# Substitutions in a nanobody against an ArsR family regulator

The target is a DNA-binding transcriptional regulator of the ArsR family from Pseudonocardia.

Target sequence: MSHPRQVVGWAAWFAVLGDPSRLMLLVLIARDGPISVSDLAAASGLKATTVSHSLRLLRVHDMVRTARDGHTVLYRSAPHPVTDLLDRVLTPAGPAHEDAAPR

Starting nanobody, numbered sequentially along the chain: QVQLVESGGGLVQAGGSLRLSCAASGFTGSLLRVYWYRQAPGKEREWVAAIGSRTGITRYADSVKGRFTISRDNAKNTVYLQMNSLKPEDTAVYYCNVDELGPDLTSNEYWGQGTQVTVSA

This is the structural model for those sequences.
Amino acid sequence: MSHPRQVVGWAAWFAVLGDPSRLMLLVLIARDGPISVSDLAAASGLKATTVSHSLRLLRVHDMVRTARDGHTVLYRSAPHPVTDLLDRVLTPAGPAHEDAAPR
Amino acid sequence: QVQLVESGGGLVQAGGSLRLSCAASGFTGSLLRVYWYRQAPGKEREWVAAIGSRTGITRYADSVKGRFTISRDNAKNTVYLQMNSLKPEDTAVYYCNVDELGPDLTSNEYWGQGTQVTVSA
């Protein structure tokens, strides 16, 4: 069960999380998804092009998927050990995703 | 086996209301989210609403905000879509969609058969 292959897989996934921009986007998608690139850019403070490039990497790693609202492409969490972990860690004890002071 | 069964569709006049249900069974892994999608004739399937399985956080497409409400009944393992102030453009087949991370860490996606909603002018 806990074989070297599993450790290598988790290490690769943590490397994806080790980038602050990608981690921020995964967290925002876990809380607020499905969400557009423009809304992610606004929430994260990143340029839309930077958001788009990061999302492409997250899609390659099967951590996010797309959905549509009319002509708008939205991003949502995909079922993945990393996104499941984030979902568990981010689950509030009560209603708690309200916008707060500094991020 | 995994089953998703939608119900509650029908014919309603504009301005009316319907409540859709999605009864879920047979899941053995972690459920991340439950979604409602819809597909009108000649159009691509589009997302309508989502609810987090653990968080309970709800999200809505812009076209339905303020009119539709997604909710969950934990005792019945059922997700609902309350649709108020219905418009002819809401006419579509509505689908329940669930993402599962299986116990073997396999990413699985399940869809119901759909339920027809028709809104007459």
């Amino acid at each position: 069960m806990s074989h070297p292959r599993q450790v290598v897989g988790w290490a690769a996934w943590f490397a994806v999380l080790g980038d602050p921009s990608r981690l921020m986007l995964l967290v925002l998608i876990a809380r607020d998804g499905p969400i557009s690139v423009s809304d992610l850019a606004a929430a994260s403070g990143l340029k839309a092009t930077t958001v788009s490039h990061s999302l492409r990497l997250l899609r390659v790693h099967d951590m996010v998927r797309t959905a549509r609202d009319g002509h708008t492409v939205l991003y949502r969490s995909a079922p993945h050990p990393v996104t499941d972990l984030l979902d568990r860690v981010l689950t509030p004890a009560g209603p708690a995703h309200e916008d707060a002071a500094p991020r | 086996q995994v089953q998703l069964v939608e119900s509650g569709g029908g014919l309603v006049q504009a301005g009316g209301s319907l409540r859709l249900s999605c009864a879920a069974s047979g899941f053995t892994g972690s459920l991340l989210r439950v979604y409602w999608y819809r597909q009108a004739p000649g159009k691509e399937r589009e997302w309508v609403a989502a609810i987090g399985s653990r968080t309970g956080i709800t999200r809505y497409a812009d076209s339905v905000k303020g009119r539709f409400t997604i909710s969950r009944d934990n005792a019945k393992n059922t997700v609902y879509l309350q649709m108020n102030s219905l418009k002819p453009e809401d006419t579509a087949v509505y689908y329940c969609n669930v993402d599962e991370l299986g116990p073997d860490l396999t990413s699985n996606e399940y869809w119901g058969q759909g339920t027809q909603v028709t809104v007459s002018a």

Every structure and outcome here is a model's prediction, and none has been measured.

Mutant 1. If you change Ser30 to Ile and Arg54 to Lys in the nanobody, predicted binding drops sharply. In the parent sequence, meaning the best design so far, Ser30 hydrogen-bonds to target Arg88, and Arg54 forms salt bridges with target Asp84 and Asp87. The mutant cannot be placed reliably on the target, and neither substitution can be blamed alone. Both are discarded.

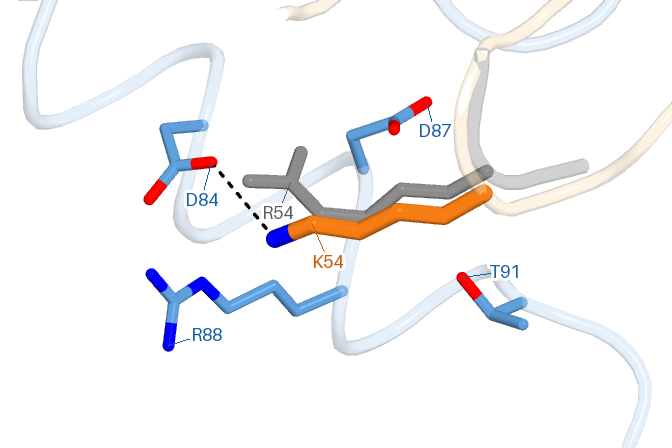
Arg54 to Lys, with the old side chain gray, the new one orange, and target Asp84, Asp87, Arg88 and Thr91 blue. Only one of the repeated predictions is pictured each time, with dashes for its possible hydrogen bonds; the discussion ignores those that don't recur across predictions.

Mutant 2. Following Arg33 to Asp in CDR1, the nanobody is predicted to bind far more weakly. Arg33 hydrogen-bonds to the backbone of target Ala30, whereas the mutant has no dependable binding mode. A short, acidic side chain probably cannot replace arginine's long reach as a donor. Arg33 stays.

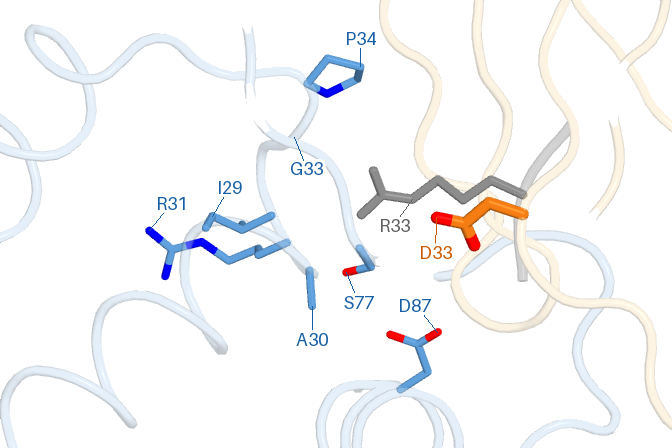
Arg33 to Asp, near target Ala30, Ser77 and Asp87.

Mutant 3. Introducing Glu109 to Lys in CDR3 is expected to lower binding greatly. Glu109 forms a salt bridge with target Arg65, so reversing its charge plausibly turns attraction into repulsion, although the mutant's position is too uncertain to show this. Glu109 stays.

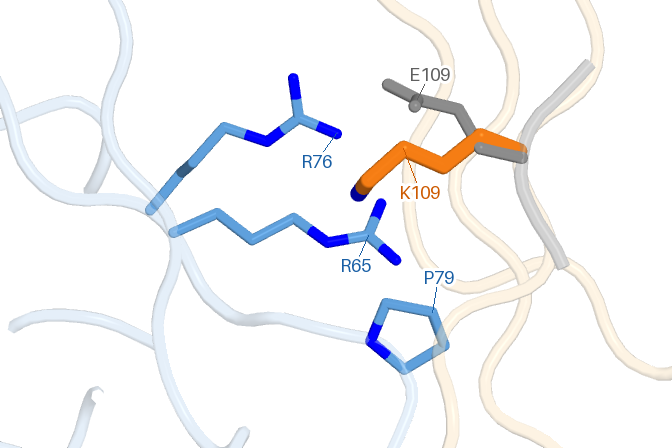
Glu109 to Lys, overlaid on the parent's pose beside target Arg65, Arg76 and Pro79.

Mutant 4. Arg33 to Val with Tyr35 to Arg is strongly unfavorable for predicted binding. The parent's Tyr35 rests against target Pro34 and Arg76 and hydrogen-bonds to the latter. No convincing complex emerges for the mutant. Placing a positive charge beside target Arg76 may hurt, as may losing the Arg33 side chain, and the pair is dropped.

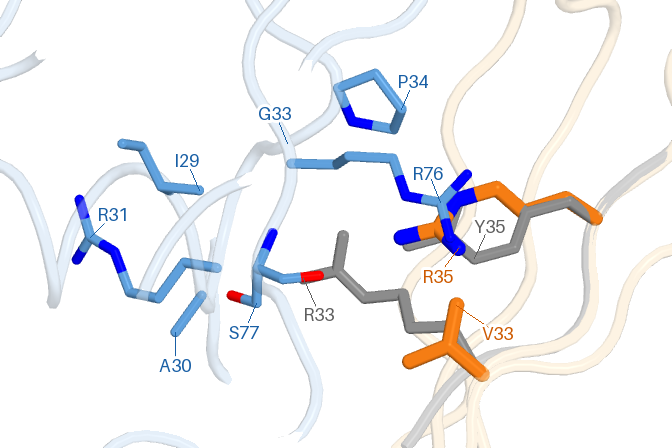
Arg33 to Val and Tyr35 to Arg, overlaid on the parent's pose near target Ala30, Pro34 and Arg76.

Mutant 5. Ser30 to Tyr with Asn108 to Trp marks a predicted regression from the parent sequence. Neither aromatic ring finds a lasting partner, and the Ser30 hydrogen bond to target Arg88 disappears. Nanobody Arg59 gains a salt bridge with target Asp32, but Arg33 and Arg54 lose their bonds to target Ala30 and Asp87, respectively. Neither substitution is kept.

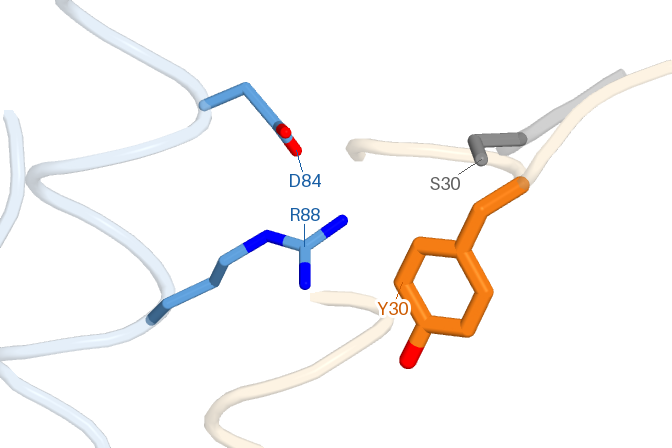
Ser30 to Tyr, beside target Asp84 and Arg88.

Mutant 6. If you change Ser107 to Asn in CDR3, computed binding goes down. Both side chains lie against target Pro79 and hydrogen-bond to its backbone and to target Arg65, so the contacts do not explain the loss. Ser107 remains in the parent sequence.

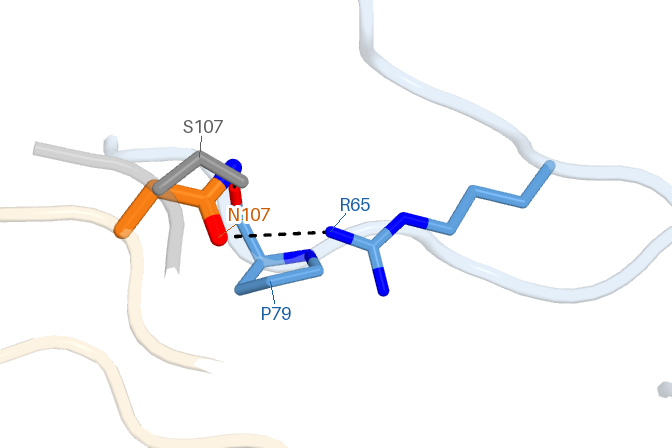
Ser107 to Asn, beside target Arg65 and Pro79.

Mutant 7. Following Ser53 to Ile in CDR2, the nanobody is predicted to bind more strongly. Neither residue consistently touches the target, which suggests an indirect effect, perhaps on loop shape. Nanobody Arg33 now meets target Ser77 and gives up its bond to Ala30, while nanobody Thr55 settles against target Asp87. The Arg54 salt bridge to target Asp87 and the Arg59 contact with target Pro34 are lost. Ile53 joins the parent sequence.

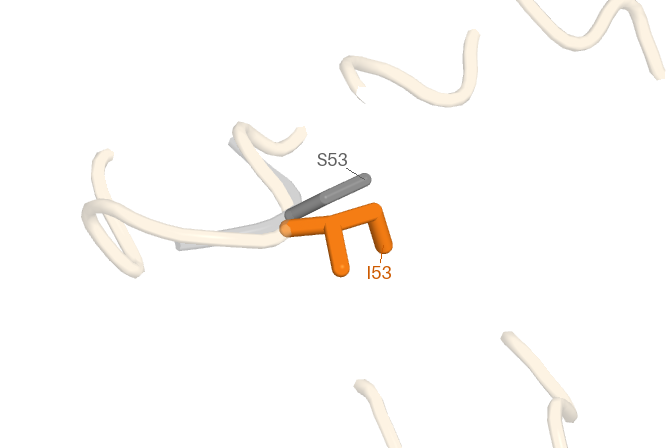
Ser53 to Ile, with no target residue close enough to draw.

Mutant 8. Introducing Leu105 to Gly in CDR3 is expected to leave binding about the same. Leu105 only grazes target Trp10 and Pro81, so its side chain probably contributes little. Changes elsewhere may cancel out: nanobody Leu101 gains contact with target Pro79, for example, while Tyr35 loses its hydrogen bond to target Arg76. The parent sequence keeps Leu105.

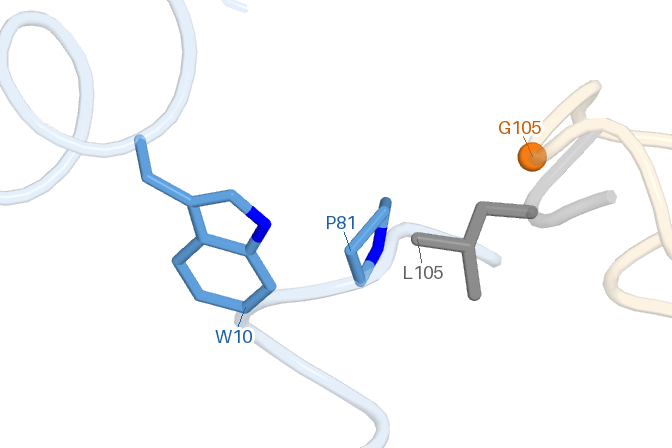
Leu105 to Gly, near target Trp10 and Pro81.

Mutant 9. Ala50 to Ile with Thr58 to Val, both in CDR2, is unfavorable for modelled binding. Ile50 only brushes target Gly33 and Pro34, while Val58 makes a new contact with target Ala101. The nanobody shifts, and its framework residues Tyr37, Glu44 and Glu46 lose contacts with target Ala67, Arg68 and Gly70. That loosening may outweigh the added contact. The pair is discarded.

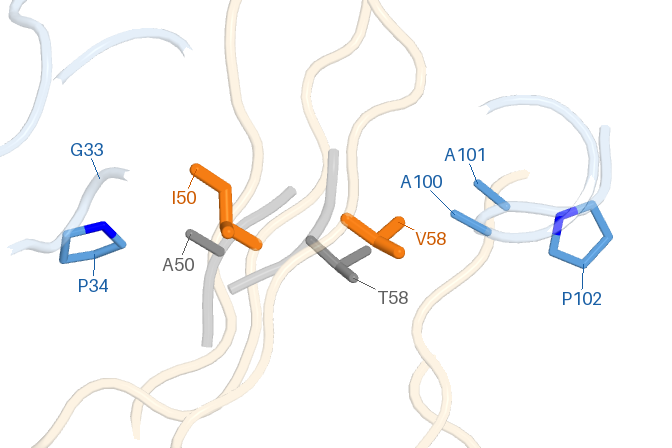
Ala50 to Ile and Thr58 to Val, with target Gly33, Pro34 and Ala101.

Mutant 10. Glu100 to Phe with Leu105 to Val amounts to a large predicted step back from the parent sequence. Phe100, like the glutamate, scarcely reaches target Pro79, and Val105 loses leucine's light contacts. Framework Glu44 and Glu46 again lose contacts with target Arg68 and Gly70, but the changes at the substituted sites do not explain so large a decline. Neither is retained.

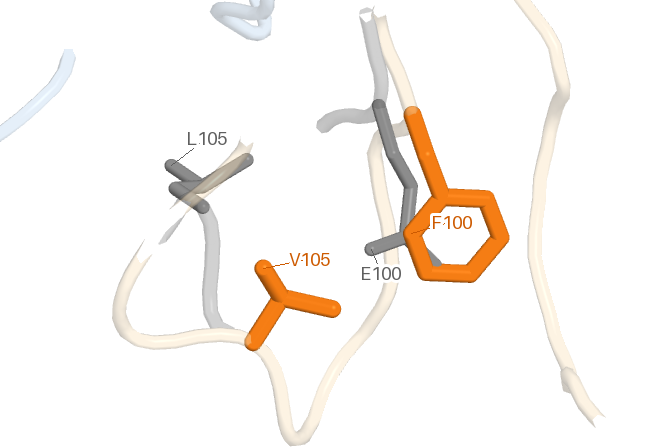
Glu100 to Phe and Leu105 to Val, with the parent overlaid on the new pose and no target residue near enough to draw.

Mutant 11. If you change Thr58 to Val and Leu105 to Ile, predicted binding falls. Ile105 sits more firmly against target Pro81, Val58 has no stable partner, and nanobody Tyr35 loses its hydrogen bond to target Arg76. Mutant 8 tolerates that same loss, so the cause is unclear. Val58 also occurs in mutant 9, but is not tested alone. The parent sequence stands.

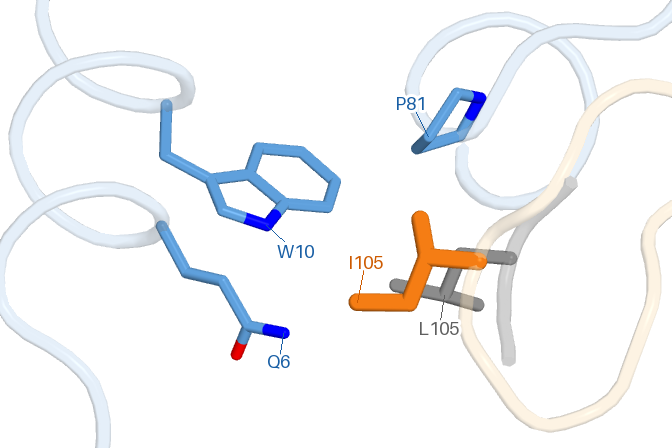
Leu105 to Ile, near target Gln6, Trp10 and Pro81.

Mutant 12. Following Arg54 to Thr, the nanobody is expected to bind much more weakly. Arg54 pairs with target Asp84 and lies along Asp87 and Arg88 of the same helix, whereas threonine only skims Arg88. This single substitution suggests that arginine's length and charged tip matter here, despite the like charge nearby. Arg54 stays.

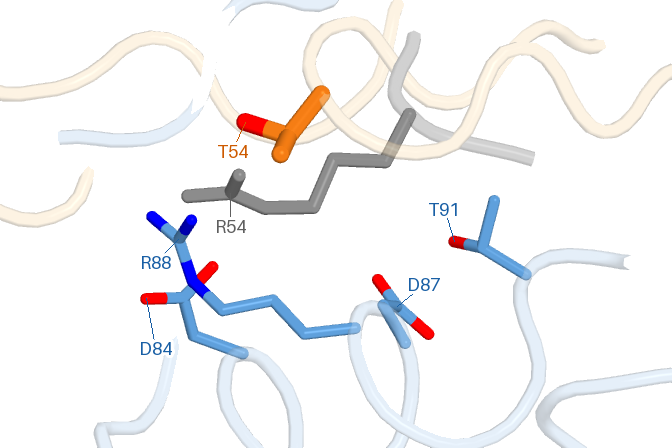
Arg54 to Thr, facing target Asp84, Asp87 and Arg88.

Mutant 13. Introducing Thr55 to Ser and Ile57 to Arg in CDR2 is predicted to raise binding. Ser55 trades threonine's packing against target Asp87 and Leu90 for a glancing contact with Thr91. Arg57 lies against target Arg31, as isoleucine does, so packing alone does not explain the gain. Its positive charge may suit the neighboring target Asp32. Both substitutions enter the parent sequence.

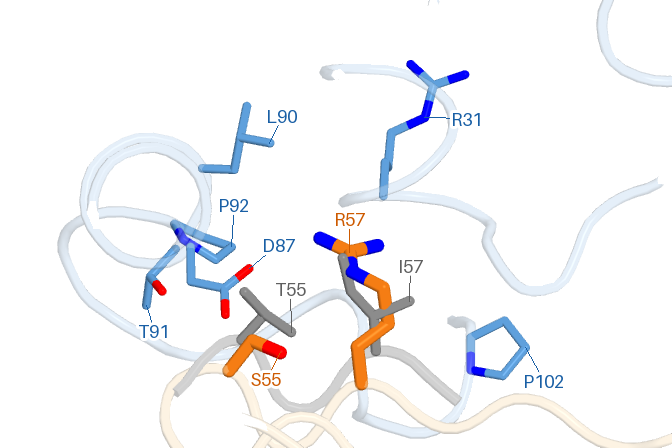
Thr55 to Ser and Ile57 to Arg, with target Arg31, Asp87, Leu90 and Thr91.

Mutant 14. Arg57 to Ile is highly unfavorable for predicted binding. Where arginine contacts target Arg31, isoleucine now meets target Pro92. Nanobody Arg33 also loses hydrogen bonds to target Ala78 and Thr83. Because Ser55 is still present, this reversal points to Arg57 as the source of the preceding gain, and the arginine is kept.

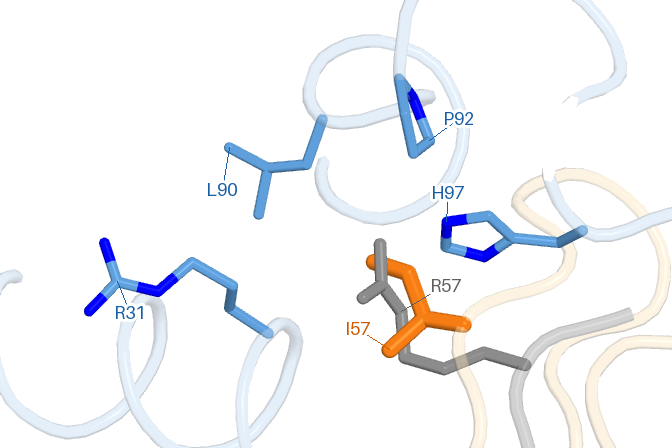
Arg57 to Ile, near target Arg31, Leu90 and Pro92.

Mutant 15. Ser30 to Arg with Asn97 to His brings essentially no predicted change from the parent sequence. Arg30 gains a salt bridge with target Asp84 but sits near the like charge of target Arg88, and His97 preserves asparagine's hydrogen bond to target Arg76. Nanobody Glu109 gains a salt bridge to that arginine, while nanobody Arg33 and Tyr35 lose hydrogen bonds. The effects appear to balance, and the pair is not adopted.

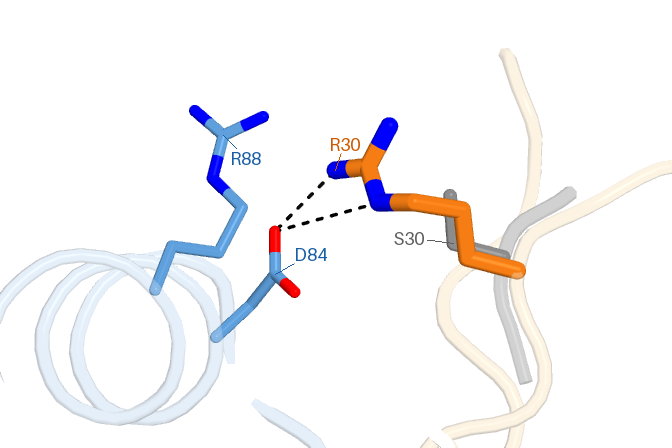
Ser30 to Arg, beside target Asp84 and Arg88.

Mutant 16. If you change Arg57 to Ile and Ser107 to Ile, computed binding drops steeply. Isoleucine lacks the hydroxyl with which Ser107 can bond to the backbone of target Pro79, but the mutant's placement is too doubtful to inspect. Arg57 to Ile is already very costly alone, so little can be concluded about Ile107. Both are discarded.

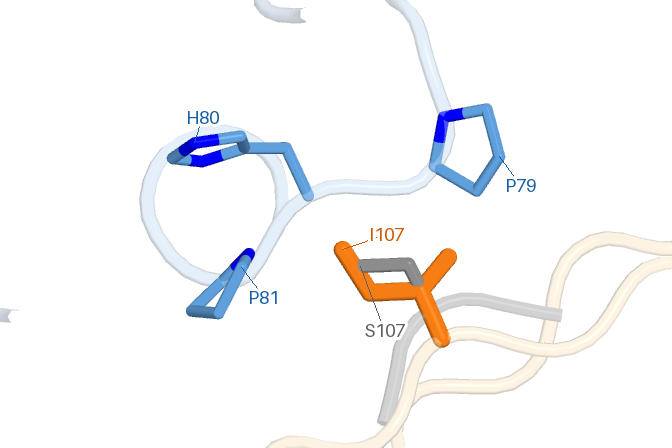
Ser107 to Ile, near target Pro79, His80 and Pro81.

Mutant 17. Following Gly52 to Arg and Ser107 to Gly, the nanobody is predicted to bind more strongly. Gly52 has no regular target contact, whereas Arg52 hydrogen-bonds to the backbone of target Ile29, Ala30 and Gly33. These lie around the end of a helix, where exposed carbonyls suit a positively charged donor. Gly107 loses serine's hydrogen bond to target Pro79. The new bonds could explain the gain, but neither substitution is tested alone. Both are kept.

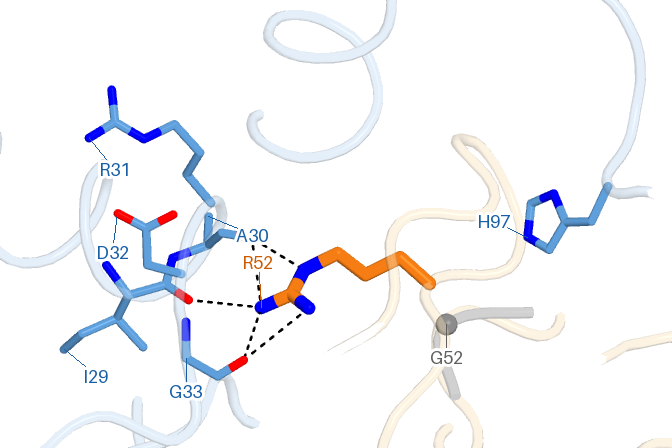
Gly52 to Arg, beside target Ile29, Ala30 and Gly33.

Mutant 17 is the best design overall and is predicted to bind far better than the starting nanobody. It carries Gly52 to Arg, Ser53 to Ile, Thr55 to Ser, Ile57 to Arg and Ser107 to Gly.

Final sequence: QVQLVESGGGLVQAGGSLRLSCAASGFTGSLLRVYWYRQAPGKEREWVAAIRIRSGRTRYADSVKGRFTISRDNAKNTVYLQMNSLKPEDTAVYYCNVDELGPDLTGNEYWGQGTQVTVSA

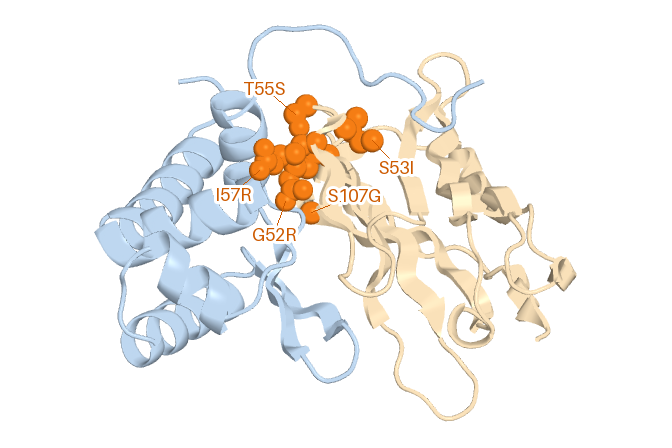
The final complex, with the target pale blue, the nanobody pale orange, and side chains that differ from the start as orange spheres.

The predictions favor long, positive side chains facing the target's acidic residues and exposed backbone. In the final model, nanobody Arg33, Arg54 and Arg57 pair with target Asp87, Asp84 and Asp32, respectively, while nanobody Arg52 and Arg59 bond to the target backbone between Ile29 and Gly33. Target Arg65 and Arg76 call for acidic and polar partners, supplied by nanobody Asp99, Glu109, Asn97, Tyr35 and Tyr37. Nanobody Leu32 and Leu101 provide nonpolar packing around target Pro79 and Pro81, and framework Glu44, Glu46 and Trp47 hold the stretch around target Arg68, although these positions are not varied.

Within the nanobody, the predictions also favor Ile53, despite its lack of direct contact, and accept a small residue at position 107. They argue against shortening Arg54 or Arg57 and against reversing the charge at 33 or 109. Added bulk at 30, 50, 100 or 108 brings no predicted benefit in the combinations tried.